Biochemist: The target is a STAS domain-containing protein: MTFFPTPHDLPECTLLGFPSEIDLSNADVVLVGALDVVDARRDRLRLLVLDLTRTHFMDSQGVRVIAGLRVRLPRPAQLRVAARPEGMASRVLELTGMRRDVPVYDNLAEAIES

The starting antibody Fv, numbered sequentially along each chain, is: VH: QVQLQESGPGLVKPSETLSLTCTVSGFLSDFDDYHWVRQAPGKGLEWLGVIISFEFKFYNTPFTSRLTISVDTSKNQFSLKLSSVTAADTAVYYCARDSLKDSVHWGQGTLVTVSS VL: EIVLTQSPDFQSVTPKEKVTITCRASQSIHKSLHWYQQKPDQSPKLLIKHASQLVSGIPSRFSGSGSGTDFTLTINSLEAEDAATYYCQQAFDMQGTFGQGTKLEIK

Co-folded model of the target and the binder:
Amino acid sequence: MTFFPTPHDLPECTLLGFPSEIDLSNADVVLVGALDVVDARRDRLRLLVLDLTRTHFMDSQGVRVIAGLRVRLPRPAQLRVAARPEGMASRVLELTGMRRDVPVYDNLAEAIES
Amino acid sequence: QVQLQESGPGLVKPSETLSLTCTVSGFLSDFDDYHWVRQAPGKGLEWLGVIISFEFKFYNTPFTSRLTISVDTSKNQFSLKLSSVTAADTAVYYCARDSLKDSVHWGQGTLVTVSS
Amino acid sequence: EIVLTQSPDFQSVTPKEKVTITCRASQSIHKSLHWYQQKPDQSPKLLIKHASQLVSGIPSRFSGSGSGTDFTLTINSLEAEDAATYYCQQAFDMQGTFGQGTKLEIK
Repeated sequence: MTFFPTPHDLPECTLLGFPSEIDLSNADVVLVGALDVVDARRDRLRLLVLDLTRTHFMDSQGVRVIAGLRVRLPRPAQLRVAARPEGMASRVLELTGMRRDVPVYDNLAEAIES
Repeated sequence: QVQLQESGPGLVKPSETLSLTCTVSGFLSDFDDYHWVRQAPGKGLEWLGVIISFEFKFYNTPFTSRLTISVDTSKNQFSLKLSSVTAADTAVYYCARDSLKDSVHWGQGTLVTVSS
Repeated sequence: EIVLTQSPDFQSVTPKEKVTITCRASQSIHKSLHWYQQKPDQSPKLLIKHASQLVSGIPSRFSGSGSGTDFTLTINSLEAEDAATYYCQQAFDMQGTFGQGTKLEIK
């Protein structure tokens, strides 16, 4: 899991790089690790970007992780996902209807800048 | 130990709505997923749906127009409503809790018969 | 839609024998598969998660293997109490699909 520093003069933005595969073997660790980062930033966090552009496999546990983060992110912080077009994560989020609550962008730059 | 108990009418008339409630010992947790599964007499298990994080609902595709799952955290309950039932909906209905850090826990099941 | 096909549908078995049950998925589901045991008039009980992970409290005579489309549940040295119906369940998508079941009976 990878973190980027945020610029001092911008809203706090945290970038989490997701693993290449998300399933039962690691969903727990990914969710808890992401929540630990959120807790460490608490009142300063304004944007959490999940980088799934290198995630080529995701089963139902990946949906569970993203859903869990979405409901636990303290206001006013926003959650965004970067995922490859035609990738499994993008398709799963579209088919489940979660894109209504979690915006998905084609690449990391768009997720950060929008 | 977490315990789950299904409750509701054992007999439902055709075309009416089947309504069941699952009561969970202790508190519902938004880290857990809450499922409904059924089993027609002499048949296999059929997954019906899940609610995740008290908010996100996913239903087995043939049931999407008839099925509603809901949660009442103040009563430690989650519920199933299945509309427009027929004899094909006669089954034992199970609730289940899939815990992030634990195993899956099942209720005892309750038979619901759809008959005139 | 993912379909799980179990084999055999039914097997008559003798105690202490090795028993093998298979589950085939209509598409690759990697290791996103669980195995359940259901005895008559009882709720299902989870045996194996994620294709091969034995659940705490389940006897070590049970094991699971496979990935992709082909999965196996093995009972090493069958006990009389293992007479039950066994189901695989896919955990790949949000549909939670079960196989049709395999019934084991003691001769």

Structural biologist: Every structure and binding outcome we discuss is a computational prediction, not a measurement.

Biochemist: The first design is light-chain M94→P. The methionine lies against target S60, V63 and T96. Real talk, is that bad news for binding?

Structural biologist: No, the predicted news is neutral. Proline reaches the same three residues, which probably explains the tolerance. The starting design remains our template, the best so far.

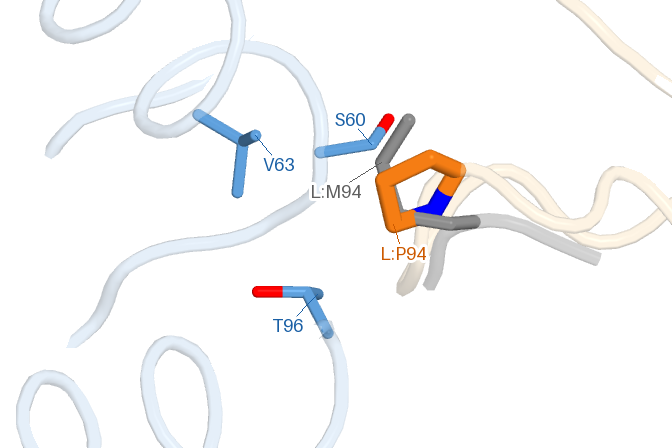
Light-chain M94→P beside target S60, V63 and T96, with the old side chain gray, the new one orange and target residues blue. Each close-up shows one of several predicted models, with close polar atoms joined by dashes; only those that persist from model to model count as bonds in the text.

Biochemist: Heavy-chain L100 touches target D28 and R64. Would you expect L100→A to help engagement?

Structural biologist: No, predicted engagement seems unaffected, so the template stays. Alanine only grazes target D28, suggesting that leucine's full bulk is dispensable in this design.

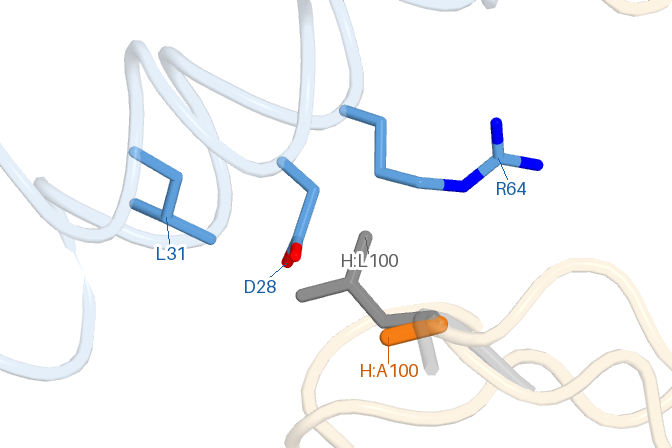
Heavy-chain L100→A with target D28, L31 and R64.

Biochemist: Heavy-chain F31 rests against target L31, L35 and R72, and its backbone hydrogen-bonds to R64. Would F31→L disrupt binding?

Structural biologist: No, it greatly enhances predicted binding and becomes the template. Leucine keeps target L31 and R72 and adds G68, giving up L35 and the hydrogen bond. Heavy-chain D30 now settles against target V71 and R72, and heavy-chain S53 against target A67. The smaller side chain may let the loops sit more snugly on this helical surface.

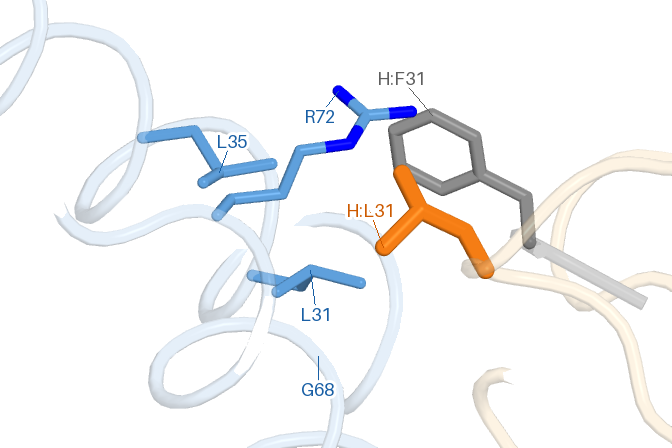
Heavy-chain F31→L with target L31, L35, G68 and R72.

Biochemist: Next come heavy-chain D30→V, D33→Y and S53→I, with light-chain H30→K. The aspartates form salt bridges with target R72 and R64 respectively, the serine touches target A67 and V71, and the histidine touches target F57. Bad news?

Structural biologist: Yes, predicted binding suffers badly. No reliable pose emerges, so the new contacts are unknown. Removing two salt bridges is a plausible cause, but no single mutation can be blamed.

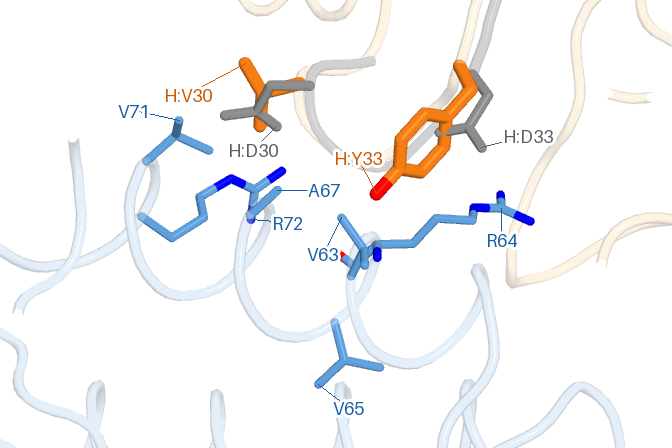
Heavy-chain D33→Y and D30→V, laid onto the template's pose, with target V63, R64, V65, A67, V71 and R72.

Biochemist: Heavy-chain F56 sits against target A67, M98 and D101. Should F56→E help?

Structural biologist: No, it is expected to hinder engagement severely. Glutamate gains a salt bridge with target R70 but brings negative charge close to target D101. That repulsion and the missing aromatic ring probably outweigh the gain.

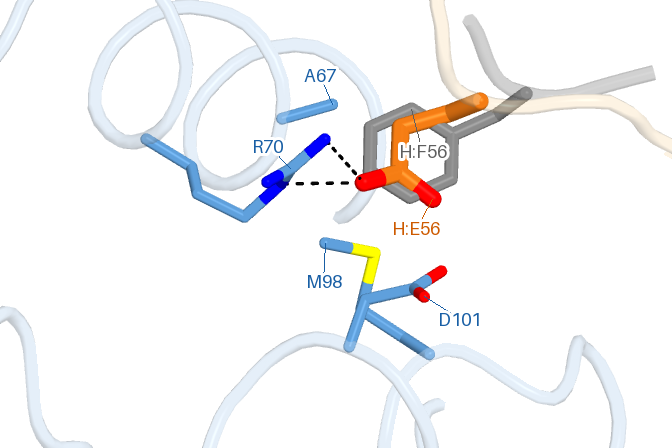
Heavy-chain F56→E with target A67, R70, M98 and D101.

Biochemist: Heavy-chain E55 pairs with target R70, yet also lies near target D101. Would E55→G disrupt binding?

Structural biologist: Yes, modelled binding is badly disrupted. Glycine makes no lasting target contact. The salt bridge seems worth the nearby like charge, and glycine may also loosen the loop.

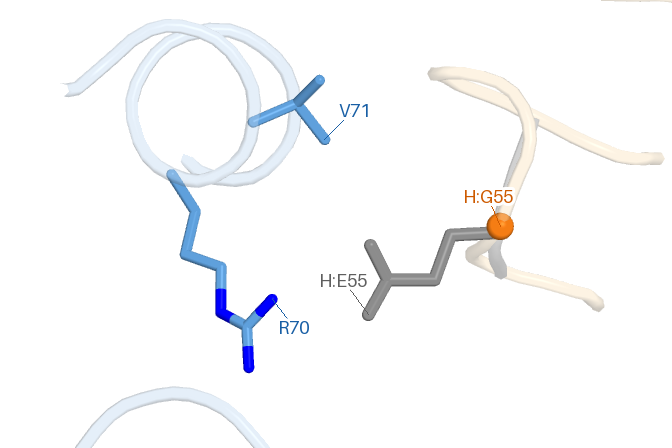
Heavy-chain E55→G with target R70 and V71.

Biochemist: Heavy-chain D98 holds target R64 through a salt bridge and a backbone hydrogen bond. Is D98→Q bad news?

Structural biologist: Yes, predicted binding falls sharply. Glutamine merely brushes that arginine, and heavy-chain D30 and L31 lose some packing too. The site appears to need aspartate's charge, its short reach, or both.

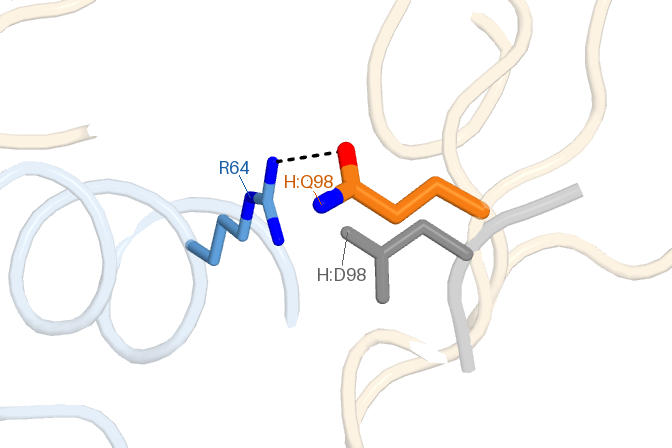
Heavy-chain D98→Q with target R64.

Biochemist: Back to heavy-chain F56, against target A67, M98 and D101. Would you expect F56→Y to help?

Structural biologist: Yes, it is predicted to help, and this becomes the template. Tyrosine keeps those contacts and hydrogen-bonds to target R70 and D101. Its uncharged hydroxyl can both donate and accept, which likely suits these oppositely charged neighbours while the ring preserves the packing.

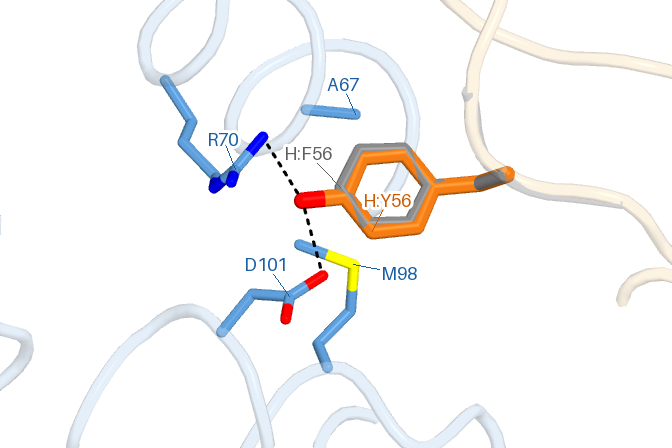
Heavy-chain F56→Y with target A67, R70, M98 and D101.

Biochemist: In this template, heavy-chain L100 contacts target A27, D28 and R64. Would L100→S disrupt binding?

Structural biologist: Yes, the predicted disruption is large. Serine hydrogen-bonds to target D28 but loses leucine's packing, and contacts around heavy-chain D30 and L31 rearrange. Since alanine is tolerated, albeit in the starting design, polarity may matter more than size.

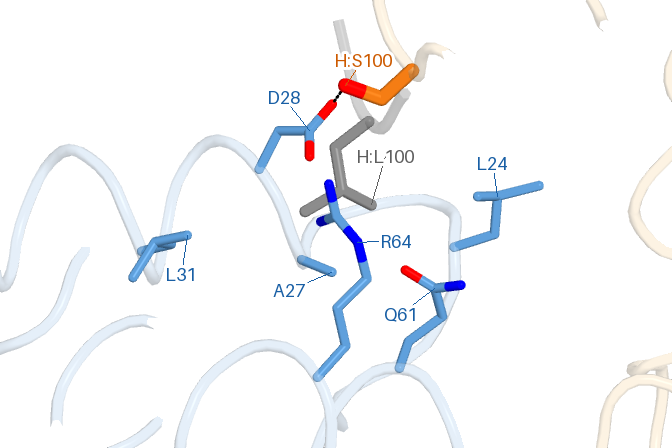
Heavy-chain L100→S with target L24, A27, D28, L31, Q61 and R64.

Biochemist: Heavy-chain S53 touches target A67 and V71 and hydrogen-bonds to the backbone of target G68. Real talk, is S53→A bad news?

Structural biologist: No, it is neutral in the prediction, and the template keeps serine. Alanine retains the packing without the hydrogen bond, so the hydroxyl apparently adds little.

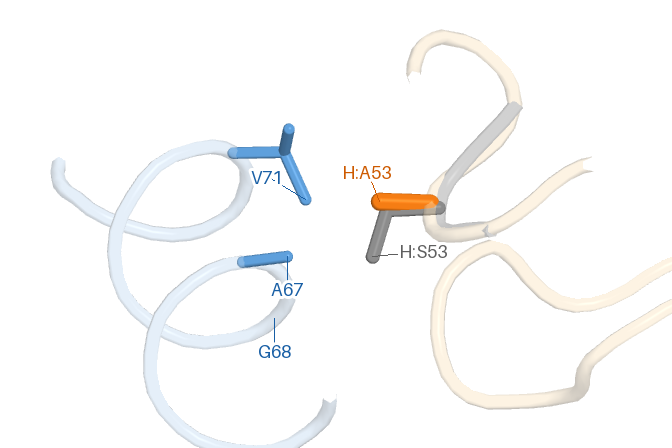
Heavy-chain S53→A with target A67, G68 and V71.

Biochemist: Heavy-chain D33 makes the other salt bridge to target R64. Would D33→Q help engagement?

Structural biologist: No, it is predicted to hinder it. Glutamine still lies against the arginine, but the charge pairing is gone, which is the likely cost. Heavy-chain Y56 also loses its hydrogen bond to target R70.

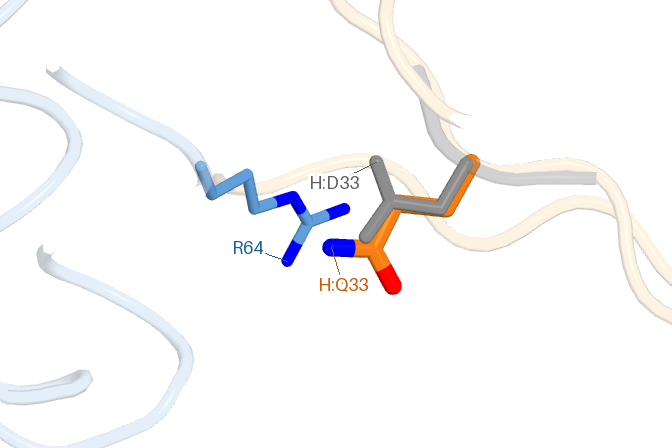
Heavy-chain D33→Q with target R64.

Biochemist: Would heavy-chain L100→G, removing the side chain that meets target A27, D28 and R64, disrupt binding?

Structural biologist: Yes, computed binding is far weaker. Glycine only skims target L24, and heavy-chain L31 loses contact with target L31 and G68. Taken with alanine and serine, this suggests a need for at least a small nonpolar side chain, perhaps partly to steady the loop.

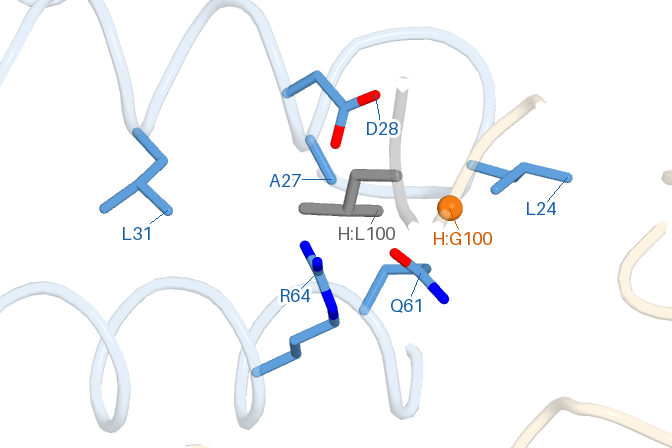
Heavy-chain L100→G with target L24, A27, D28, L31, Q61 and R64.

Biochemist: Now take heavy-chain Y56→E, K101→R and D102→S, with light-chain Q53→T. The tyrosine bonds to target R70 and D101, the lysine touches target D28, the aspartate has no stable target partner, and the glutamine grazes target S25. Is that bad news?

Structural biologist: Yes, predicted binding suffers greatly. Glutamate pairs with target R70 but sits near D101 and loses M98. Arginine brushes target V32, while serine and threonine make no lasting contact. Glutamate is the main suspect, given its effect alone at this position, though the others may contribute.

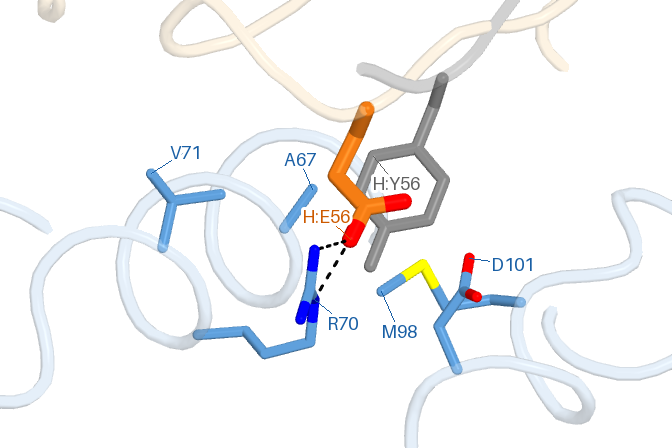
Heavy-chain Y56→E with target A67, R70, V71, M98 and D101.

Biochemist: Consider heavy-chain L31→R, D33→E, S53→L and Y56→W. On the target, the old leucine touches L31, G68 and R72, the aspartate pairs with R64, the serine meets A67, G68 and V71, and the tyrosine bonds to R70 and D101. Should this combination help?

Structural biologist: No, it is expected to hinder engagement greatly. The new arginine loses the packing and faces target R72's like charge, while tryptophan packs without tyrosine's hydrogen bonds. Glutamate keeps the salt bridge, and the new leucine covers target A67, G68 and V71. Repulsion and lost hydrogen bonds are plausible causes, but their effects cannot be separated.

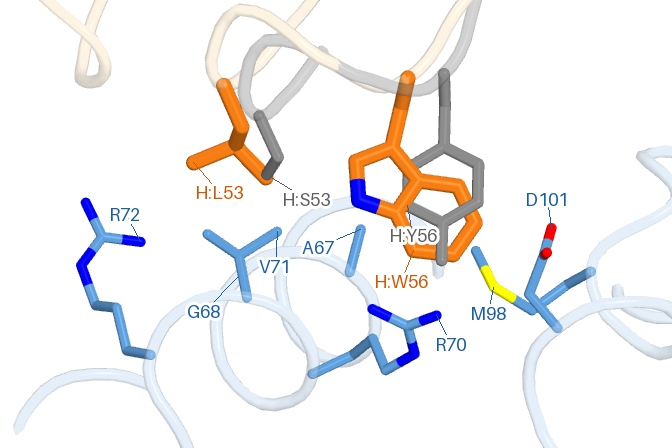
Heavy-chain Y56→W and S53→L with target A67, G68, R70, V71, R72, M98 and D101.

Biochemist: Consider heavy-chain S29→D, S53→A and K101→R, with light-chain A91→S. In that order, the old residues graze target R72, meet target A67, G68 and V71, touch target D28, and make a backbone hydrogen bond to target S60. Would these disrupt binding?

Structural biologist: No, they enhance predicted binding, and all four enter the template. Aspartate adds a salt bridge to target R72, alanine keeps target A67 and V71, arginine rests on target V32, and serine preserves the backbone bond. The added charge pair is an appealing explanation, but only S53→A has a result of its own, and that is neutral.

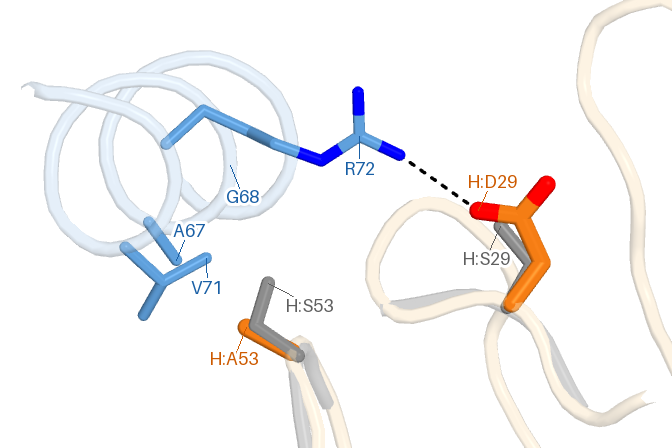
Heavy-chain S53→A and S29→D with target A67, G68, V71 and R72.

Biochemist: Heavy-chain I52 makes only glancing contact with target R64 and A67. Is I52→E bad news?

Structural biologist: Yes, modelled binding drops steeply. Glutamate lies against target R64 without forming a salt bridge. The contacts don't explain so large a loss, though partly burying an unpaired charge could.

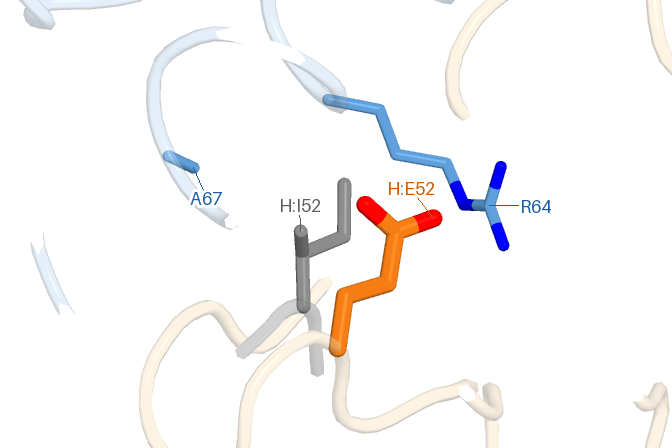
Heavy-chain I52→E with target R64 and A67.

Biochemist: Light-chain M94 still touches target S60, V63 and T96. Would you expect M94→P to help this template?

Structural biologist: No, predicted engagement again seems unaffected, so methionine stays. Proline keeps target S60 and T96 but loses V63, suggesting some latitude here.

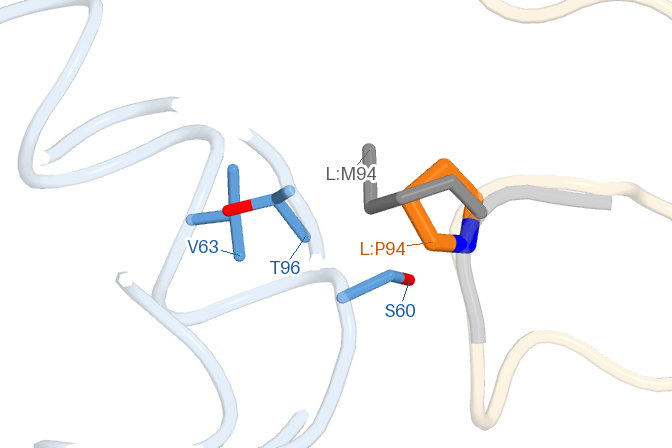
Light-chain M94→P with target S60, V63 and T96.

Biochemist: Which design comes out best overall?

Structural biologist: The one carrying heavy-chain S29→D, F31→L, S53→A, F56→Y and K101→R, plus light-chain A91→S. Its interface is confidently modelled, and it is predicted to bind far better than the starting design. Its sequence is: VH: QVQLQESGPGLVKPSETLSLTCTVSGFLDDLDDYHWVRQAPGKGLEWLGVIIAFEYKFYNTPFTSRLTISVDTSKNQFSLKLSSVTAADTAVYYCARDSLRDSVHWGQGTLVTVSS VL: EIVLTQSPDFQSVTPKEKVTITCRASQSIHKSLHWYQQKPDQSPKLLIKHASQLVSGIPSRFSGSGSGTDFTLTINSLEAEDAATYYCQQSFDMQGTFGQGTKLEIK

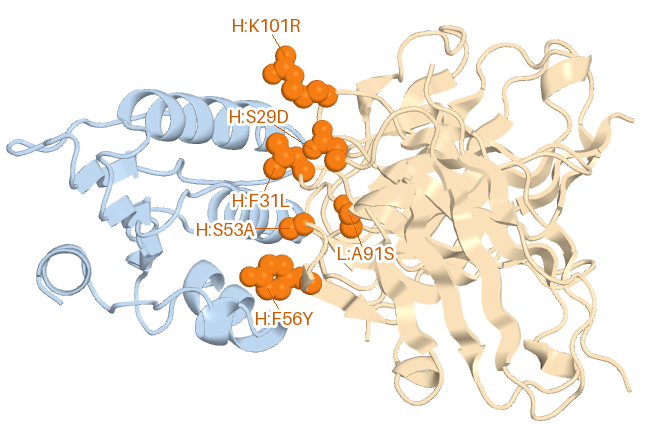
The final complex, with the target pale blue, the binder pale orange and side chains that differ from the start as orange spheres.

Biochemist: So what does this target want from a binder?

Structural biologist: The predictions favor acidic side chains placed to pair with its arginines: heavy-chain D33 and D98 with target R64, heavy-chain E55 with target R70, and probably heavy-chain D29 and D30 with target R72.

Around those pairs, the heavy chain does better with leucine than phenylalanine at 31, and best with tyrosine at 56, which combines packing and hydrogen bonds. Serine or alanine suits 53. Position 100 appears to need something nonpolar, with leucine the best-supported choice.

The light chain covers the neighbouring surface, with its H50 on target D23, L24 and S25, its F92 on target F57 and M88, and its backbone at 91 and 92 bonding to target S60. Those preferences are largely unexplored, though light-chain 94 accepts methionine or proline.

On the heavy chain, the predictions argue against removing the acids at 33, 55 or 98, placing glutamate at 52 or 56, and using serine or glycine at 100. They favor adding polar contacts where the existing packing survives.